The target was a GRAM domain-containing protein from teleost fish, possibly just one domain of it. Its site was a largely hydrophobic sheet face, bordered by an exposed strand, loops and a short helix. The binder was a nanobody. Every structure and every effect on binding described here is a computational prediction, with nothing measured.

Target sequence: MALNRNHSQNGGVLINNGESVLRECKNVELSFTDFTSKTDLLKGTKKGSVYLTPYRMLFVSTNARDGLGSFMFPYYLMN

Starting nanobody, numbered sequentially along the chain: QVQLVESGGGLVQAGGSLRLSCAASGNLFSEGTWGWYRQTPGSQRELVATILRHRYGSAGNTNYVDSVKGRFTISGDNAKNTVYLQMSSLKPEDTAVYYCNLTEIIPGIKVKITYWGQGTQVTVSS

Computed backbone of the complex, before any changes:
């Protein structure tokens, strides 16, 4: 997974050239039920957009005050 | 894009009834939780009722805030991706903007995504 690596300065999602977006969910709230043990970046409720591609889930925050600008989870890490 | 659209709000006299509807467009995961919330100016959004959503037909567990128990009923229609709030015995203190939401868990990632509707006004006159 990656934190703060998948957003542009203008709030766009950064994905690979030719990578398709299968689902985009704008104006959503996102919260983490697991990854919060040692980082405050993942605590609380985040506002932004979720993107599902064939390879990964991405989130891009719309809140400039949020320490988490983006979140990426590749499907190969799922159990 | 998943979008939630509320309908059914309006003006009603105390003691009256309204049925709110909230329909989700787009593709949904198999499990989630529908919720109805309400908000008055100057206050935080208050939970009213929730129901579990399961695509394969289980009746969902429901929960209600104490102030609406016995008067409001939440129900779902999985075939229409829709949740309802049947409001009866309405009181002036039920006046608020009512919002629906849907919270889904992305399978395998343990992340919750919540979608909100735009809200519908309910006004109960004395």
């Amino acid at each position: 997974m990656a934190l703060n690596r998948n957003h542009s300065q203008n709030g766009g999602v950064l994905i690979n050239n030719g990578e398709s977006v299968l689902r985009e969910c704008k104006n959503v709230e996102l919260s983490f039920t697991d990854f919060t043990s040692k980082t405050d970046l993942l605590k609380g409720t985040k506002k932004g957009s979720v993107y599902l591609t064939p390879y990964r889930m991405l989130f891009v925050s719309t809140n400039a005050r949020d320490g988490l600008g983006s979140f990426m989870f590749p499907y190969y890490l799922m159990n | 894009q998943v979008q939630l659209v509320e309908s059914g709000g309006g003006l009603v006299q105390a003691g009256g009834s309204l049925r709110l509807s909230c329909a989700a467009s787009g593709n949904l995961f198999s499990e989630g939780t529908w919720g109805w919330y309400r908000q008055t100016p100057g206050s935080q959004r208050e939970l009213v009722a929730t129901i579990l959503r399961h695509r394969y037909g289980s009746a969902g567990n429901t929960n209600y805030v104490d102030s609406v128990k016995g008067r409001f009923t939440i129900s779902g229609d999985n075939a229409k991706n829709t949740v309802y709030l049947q409001m009866s015995s309405l009181k002036p203190e039920d006046t608020a903007v009512y919002y629906c939401n849907l919270t889904e868990i992305i399978p395998g990632i343990k992340v919750k995504i919540t979608y909100w509707g735009q809200g519908t006004q309910v006004t109960v006159s004395s």

At the start, the binder's CDR3 ran alongside the target's exposed strand, with K110, K112 and T114 pairing backbone to backbone with target T33, S31 and E29. Binder I106, I109, V111, I113 and Y115 covered the hydrophobic face, and W116 lay against target E29. At one end, binder Q1 and N27 held target C25, K26 and R23. Each step edited the incumbent, the best design up to that point.

The first step was I109→L, where the isoleucine rested on target M57, F73 and M78. Predicted binding stayed about the same, and the starting design was kept. Leucine reached the same residues, so this patch apparently accepted either branching pattern.

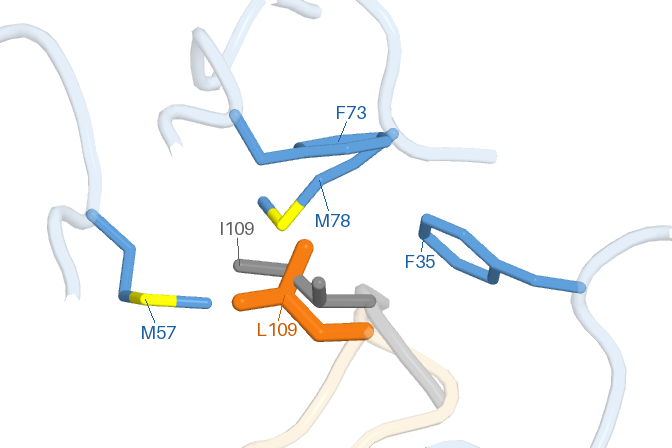
I109→L beside target F35, M57, F73 and M78, with the old side chain gray, the new one orange and the target's residues blue. These views use one predicted model apiece and draw its polar contacts as dashes; the text counts only contacts that most of the models share.

Next came G108→L/K110→R. The glycine grazed target M78, while the lysine bonded to T33 through its backbone and made a salt bridge with D34. Relative to the incumbent, the pair was predicted to disfavor complex formation and was dropped. Arginine preserved the lysine's interactions, leucine leaned on M78, and binder I109 gained target Y75, so the contacts did not explain the loss.

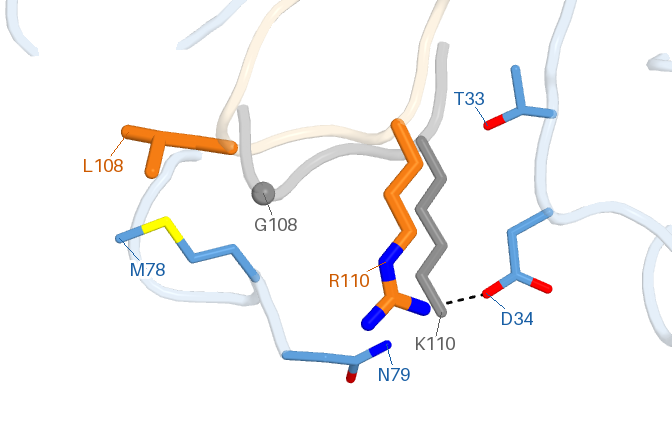
G108→L/K110→R with target T33, D34, M78 and N79.

In F29→N/G108→T/I113→V, binder F29 had brushed target R23 and L52, G108 had brushed M78, and I113 had sat on V28 and V50. The variant was predicted to bind far more loosely and was discarded. It could not be placed reliably on the target. Shortening I113 may have weakened the hydrophobic center, but the edits could not be separated.

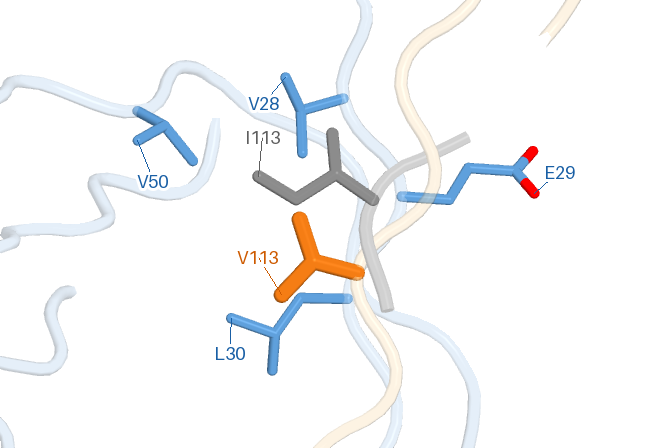
I113→V with target V28, E29, L30 and V50.

L28→I/G108→N replaced binder residues that only skimmed target R23 and M78, respectively. It probably left the binder holding less tightly, by the prediction, and was not kept. Asparagine hydrogen-bonded to the backbone of target L77, while the isoleucine found no lasting partner. Binder V2 moved onto target R23, E24 and C25, but Q1 and N27 lost their hydrogen bonds, perhaps a poor exchange.

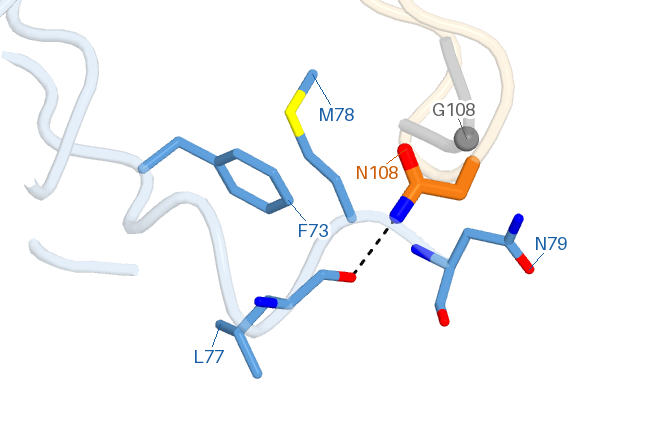
G108→N with target F73, L77, M78 and N79, the old binder laid onto the new pose.

I113→K then changed only the residue over target V28 and V50. Predicted binding fell sharply, and the incumbent stood. No dependable pose emerged. The likely reason was that a charged amine is costly to bury against valines, which offer nothing to replace its water.

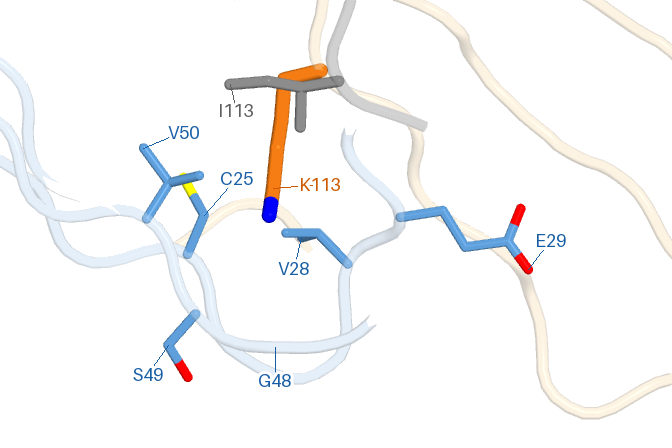
I113→K near target C25, V28, E29 and V50, the variant laid onto the earlier design's pose.

K110→G/T114→A changed residues that paired with the target backbone at T33 and E29, the lysine also bridging to D34. The model favored this complex over the incumbent's, and both edits were carried forward. The salt bridge was gone, but glycine kept the bonds to T33 and added a backbone bond to D34, while alanine still paired with E29. Glycine's freedom may have let the strand pairing extend, though neither edit was tested alone.

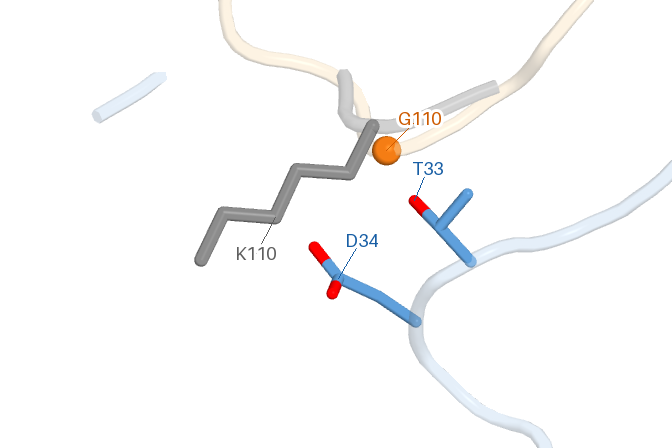
K110→G with target T33 and D34.

G108→S/I109→A followed, with G108 lightly touching target F73, M78 and N79, and I109 on M57, F73 and M78. The variant was expected to bind much like the incumbent, which stayed. Serine made only glancing contact, and alanine retained just F73. Binder I106 took up target M78, possibly compensating, and V2 replaced Q1 at target C25.

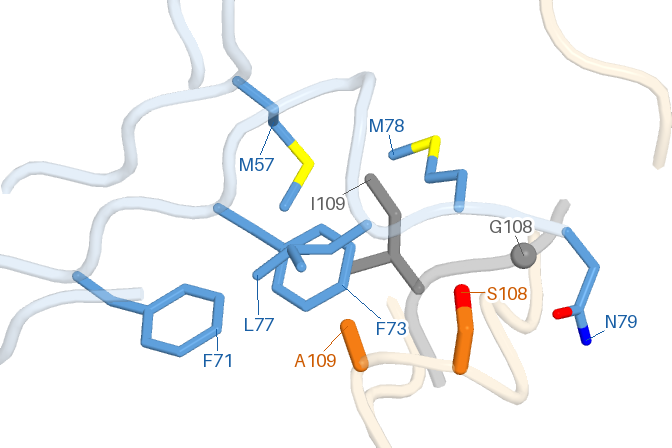
G108→S/I109→A with target M57, F71, F73, L77, M78 and N79.

G108→R put a long, charged side chain at that same lightly engaged glycine. In the model it probably tightened binding, and it became the incumbent. Arginine lay against target L77 and hydrogen-bonded to the backbone of Y76. The pose shifted, bringing binder F29 onto target M57 and M78 and I106 onto F73, while Q1 and N27 lost their hydrogen bonds. Arginine's reach and hydrogen-bond donors plausibly suited this rim, although the shift may also have contributed.

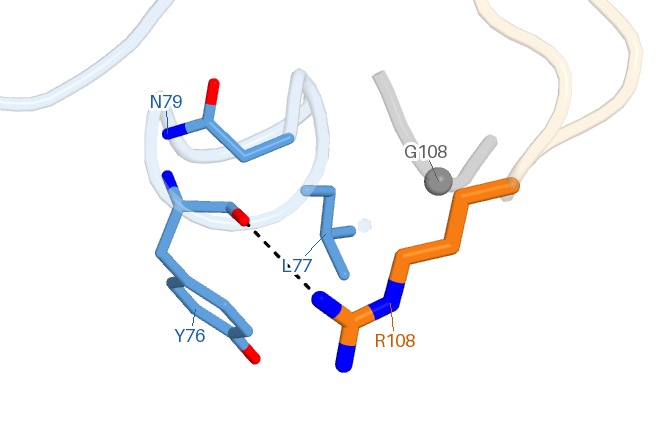
G108→R with target Y76, L77 and N79, the old binder laid onto the new pose.

Then came S30→D/T33→E/I109→L. Binder S30 and T33, in CDR1, had no persistent contacts, and I109 now lay on target M1, F71, F73 and L77. Predicted binding went up, and all three edits were adopted. The pose shifted again, with leucine on target M57, F73, Y75 and M78. Binder Q1 and N27 regained their hydrogen bonds, while F29 and I106 gave up their recent contacts. Neither acidic residue engaged the target, and I109→L had been neutral earlier, so no single edit could take the credit.

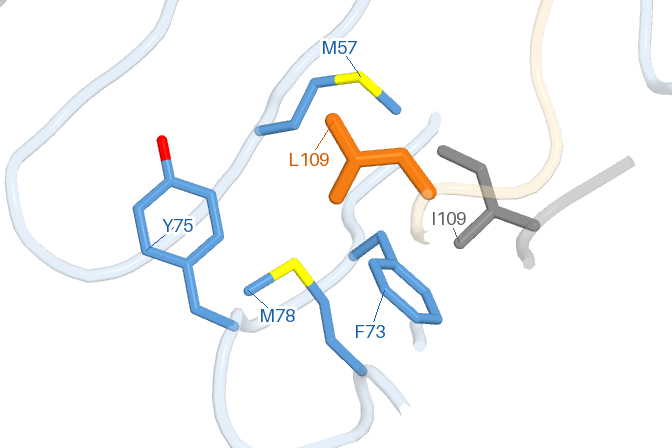
I109→L with target M57, F73, Y75 and M78, the old binder laid onto the new pose.

R108→L/A114→S altered an arginine now resting on target M78 and bonded to the backbone of N79, and an alanine paired with E29. The pair was predicted to disfavor the complex strongly and was set aside. Leucine kept M78 but could not make the side-chain hydrogen bond, and serine kept the strand pairing. That missing bond seemed small for so large a drop.

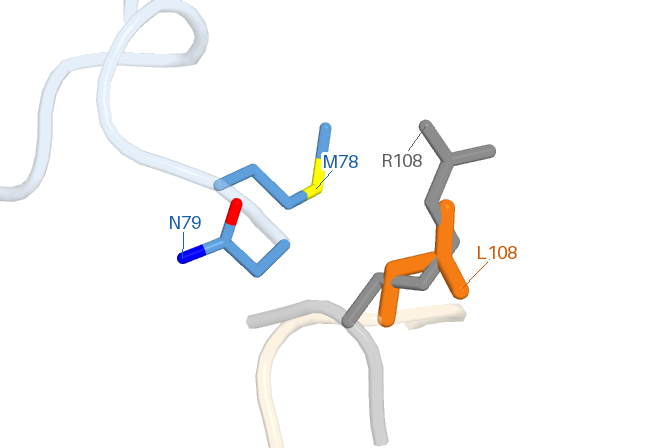
R108→L with target M78 and N79.

In F29→E/L109→F/A114→S, binder F29 had lain against target R23, L109 against M57, F73, Y75 and M78, and A114 beside E29. Modelled binding was far looser, and the incumbent remained. Positions 109 and 114 kept their partners, but the glutamate made no lasting contact, even with R23 nearby. Binder N27 and E104 also lost their hydrogen bond and salt bridge to R23. Disruption around that arginine may have contributed.

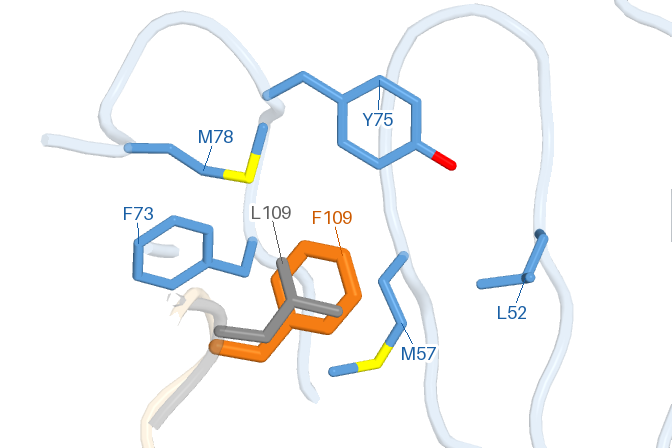
L109→F with target L52, M57, F73, Y75 and M78.

I106→L changed a CDR3 residue that by now had no regular contact with the target. It was predicted to leave the binder holding more tightly and was carried forward. Leucine stayed clear of the target too, so the contacts gave no explanation. An effect on the loop's own shape was possible.

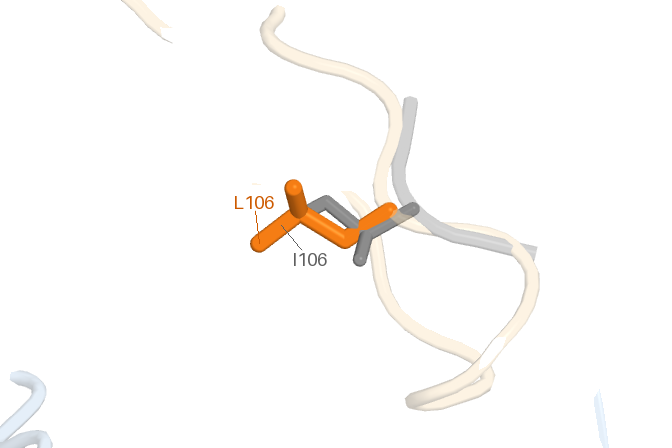
I106→L, with no target residue close enough to be drawn.

L109→F was next tried alone, at the leucine covering target M57, F73, Y75 and M78. Predicted binding went down, and leucine was retained. Phenylalanine touched the same residues, suggesting that a rigid ring fitted this patch less comfortably than the smaller aliphatic side chains.

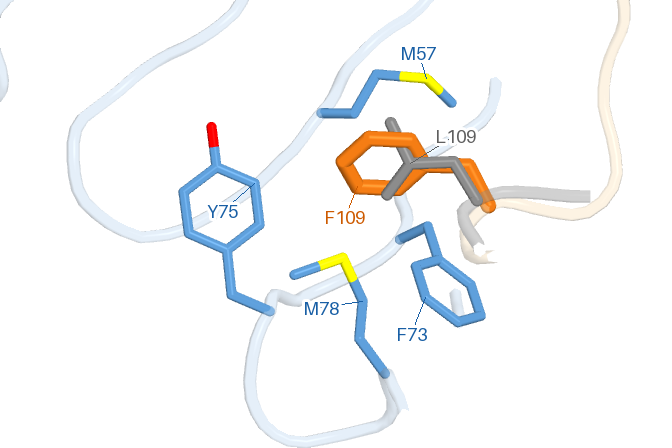
L109→F with target M57, F73, Y75 and M78.

N27→D changed the binder residue whose backbone bonded to target R23. Complex formation appeared unaffected in the prediction, so the incumbent stayed. Aspartate kept that bond without forming a salt bridge, as might be expected for a contact made by the main chain.

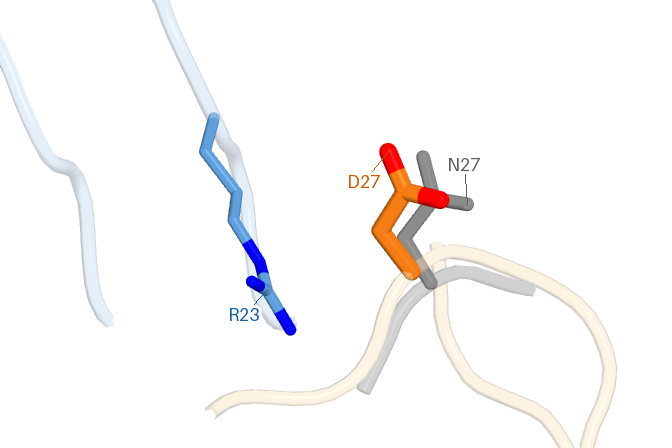
N27→D with target R23.

Y115→F removed the hydroxyl from a tyrosine lying on target V28. The variant was computed to bind far more loosely and was not adopted. The ring still met V28, and also C25, but the pose shifted. Binder Q1 and N27 lost target K26 and R23, while F29, L106 and L109 gained M78, F73 and L77, respectively. The hydroxyl may have helped set the orientation, although it had no evident bond to the target in the incumbent.

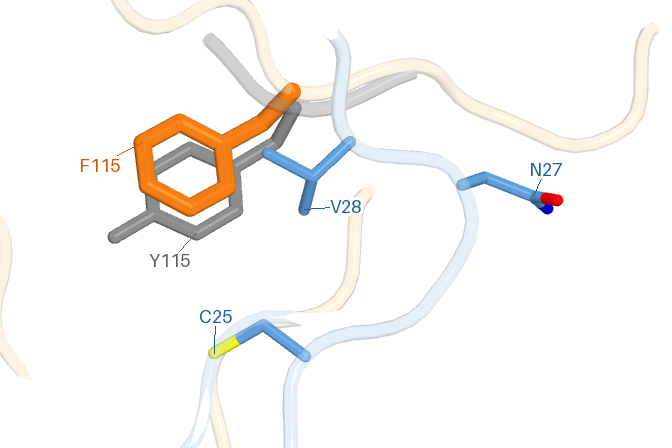
Y115→F with target C25, N27 and V28, the old binder laid onto the new pose.

G32→L/R108→L/A114→S involved binder G32, which was clear of the target, R108 on target M78, and A114 paired with E29. It probably left modelled binding about as tight, and the incumbent was kept. L32 stayed clear, L108 and S114 kept those contacts, and binder V111 and Y115 gained hydrogen bonds to target T33 and R23. R108→L/A114→S had fared much worse before, so its cost apparently depended on context, here G32→L and the inherited L106.

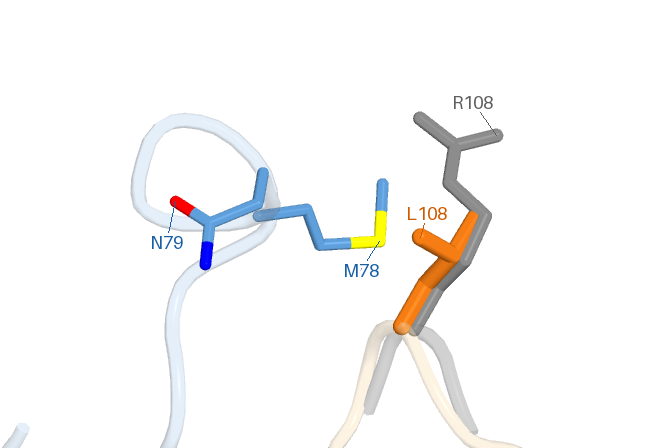
R108→L with target M78 and N79.

Y115→D returned to the tyrosine over target V28. Predicted binding dropped steeply, and tyrosine stayed. Aspartate only grazed target K26 and V28, presumably too short and polar to cover the valine. Since phenylalanine had also fared badly, the position seemed to need both ring and hydroxyl.

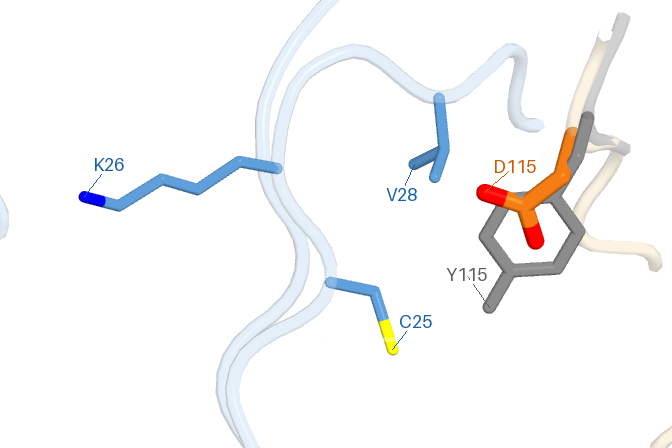
Y115→D with target C25, K26 and V28.

I113→L rearranged the side chain on target V28 and V50. Against the incumbent, it was predicted to disfavor the complex and was dropped. Leucine additionally reached target L30, but binder G110 lost its backbone bond to D34. Hydrophobicity alone was apparently insufficient, and isoleucine's shape and preference for strands may have kept the pairing aligned.

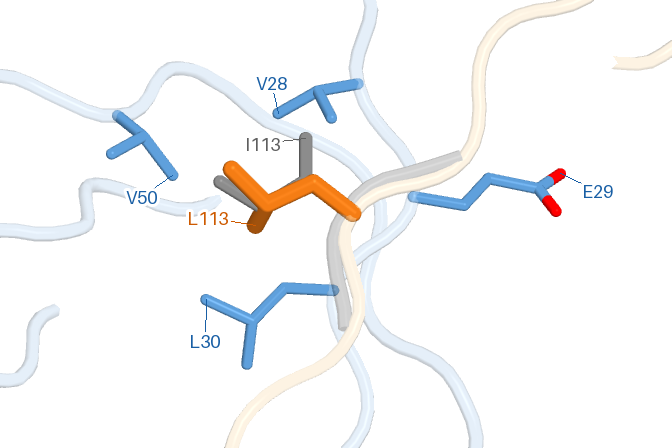
I113→L with target V28, E29, L30 and V50.

R108→H/G110→L/I113→T changed the residues on target M78, beside T33 and D34, and over V28 and V50, respectively. Binding was predicted to be far looser, and the edits were discarded. The model found no trustworthy placement. A smaller, polar residue at 113 and the loss of glycine's flexibility were both plausible causes, neither isolated.

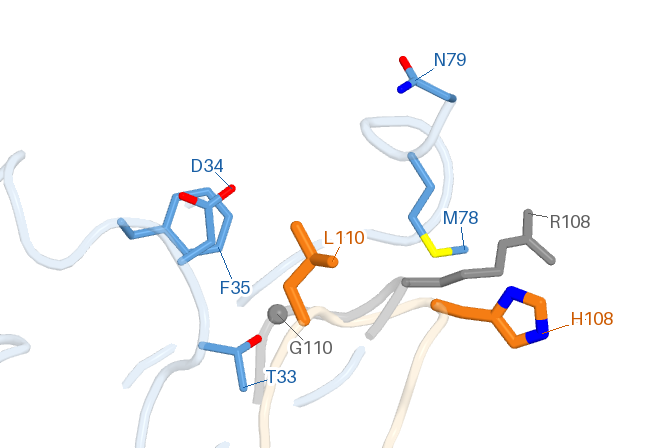
R108→H/G110→L with target T33, D34, F35, M78 and N79.

The best design was therefore the incumbent established by I106→L, carrying S30→D/T33→E/I106→L/G108→R/I109→L/K110→G/T114→A. Its predicted binding was far better than the start's, with a confidently modelled interface.

Final sequence: QVQLVESGGGLVQAGGSLRLSCAASGNLFDEGEWGWYRQTPGSQRELVATILRHRYGSAGNTNYVDSVKGRFTISGDNAKNTVYLQMSSLKPEDTAVYYCNLTEILPRLGVKIAYWGQGTQVTVSS

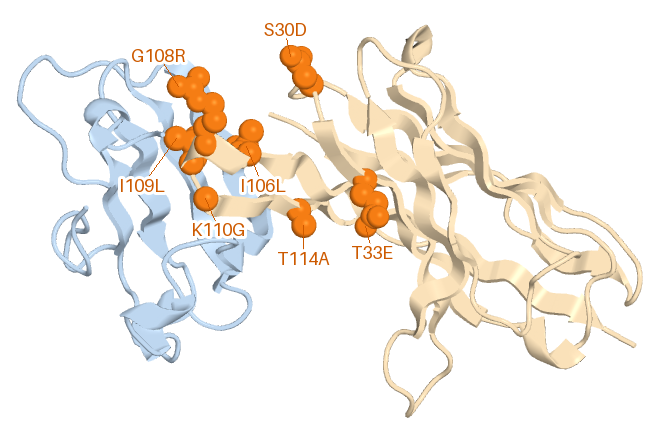
The whole final complex, with the target pale blue, the binder pale orange and the side chains that differ from the start as orange spheres.

For this target, the predictions favored a CDR3 that paired with the exposed strand through binder positions 110, 112 and 114. Glycine at 110 and alanine at 114 served well together, and the salt bridge to target D34 was dispensable. The hydrophobic face called for isoleucine at 113 over V28 and V50, tyrosine at 115 over V28, and an aliphatic residue such as leucine at 109 against M57, F73, Y75 and M78. Binder V111, on target L30, F32 and M57, and W116, on E29, also carried the interface but were never varied.

At the edges, the predictions favored arginine at binder 108 beside target M78, though leucine was tolerated in one combination, and leucine at 106 for reasons the contacts did not show. The best design also held target C25 and K26 with Q1, and R23 with N27, F29 and E104. The predictions argued against a charge or even leucine at 113, phenylalanine at 109, and phenylalanine or aspartate at 115. Polar replacements for binder F29 also looked risky, although they were tried only alongside other edits.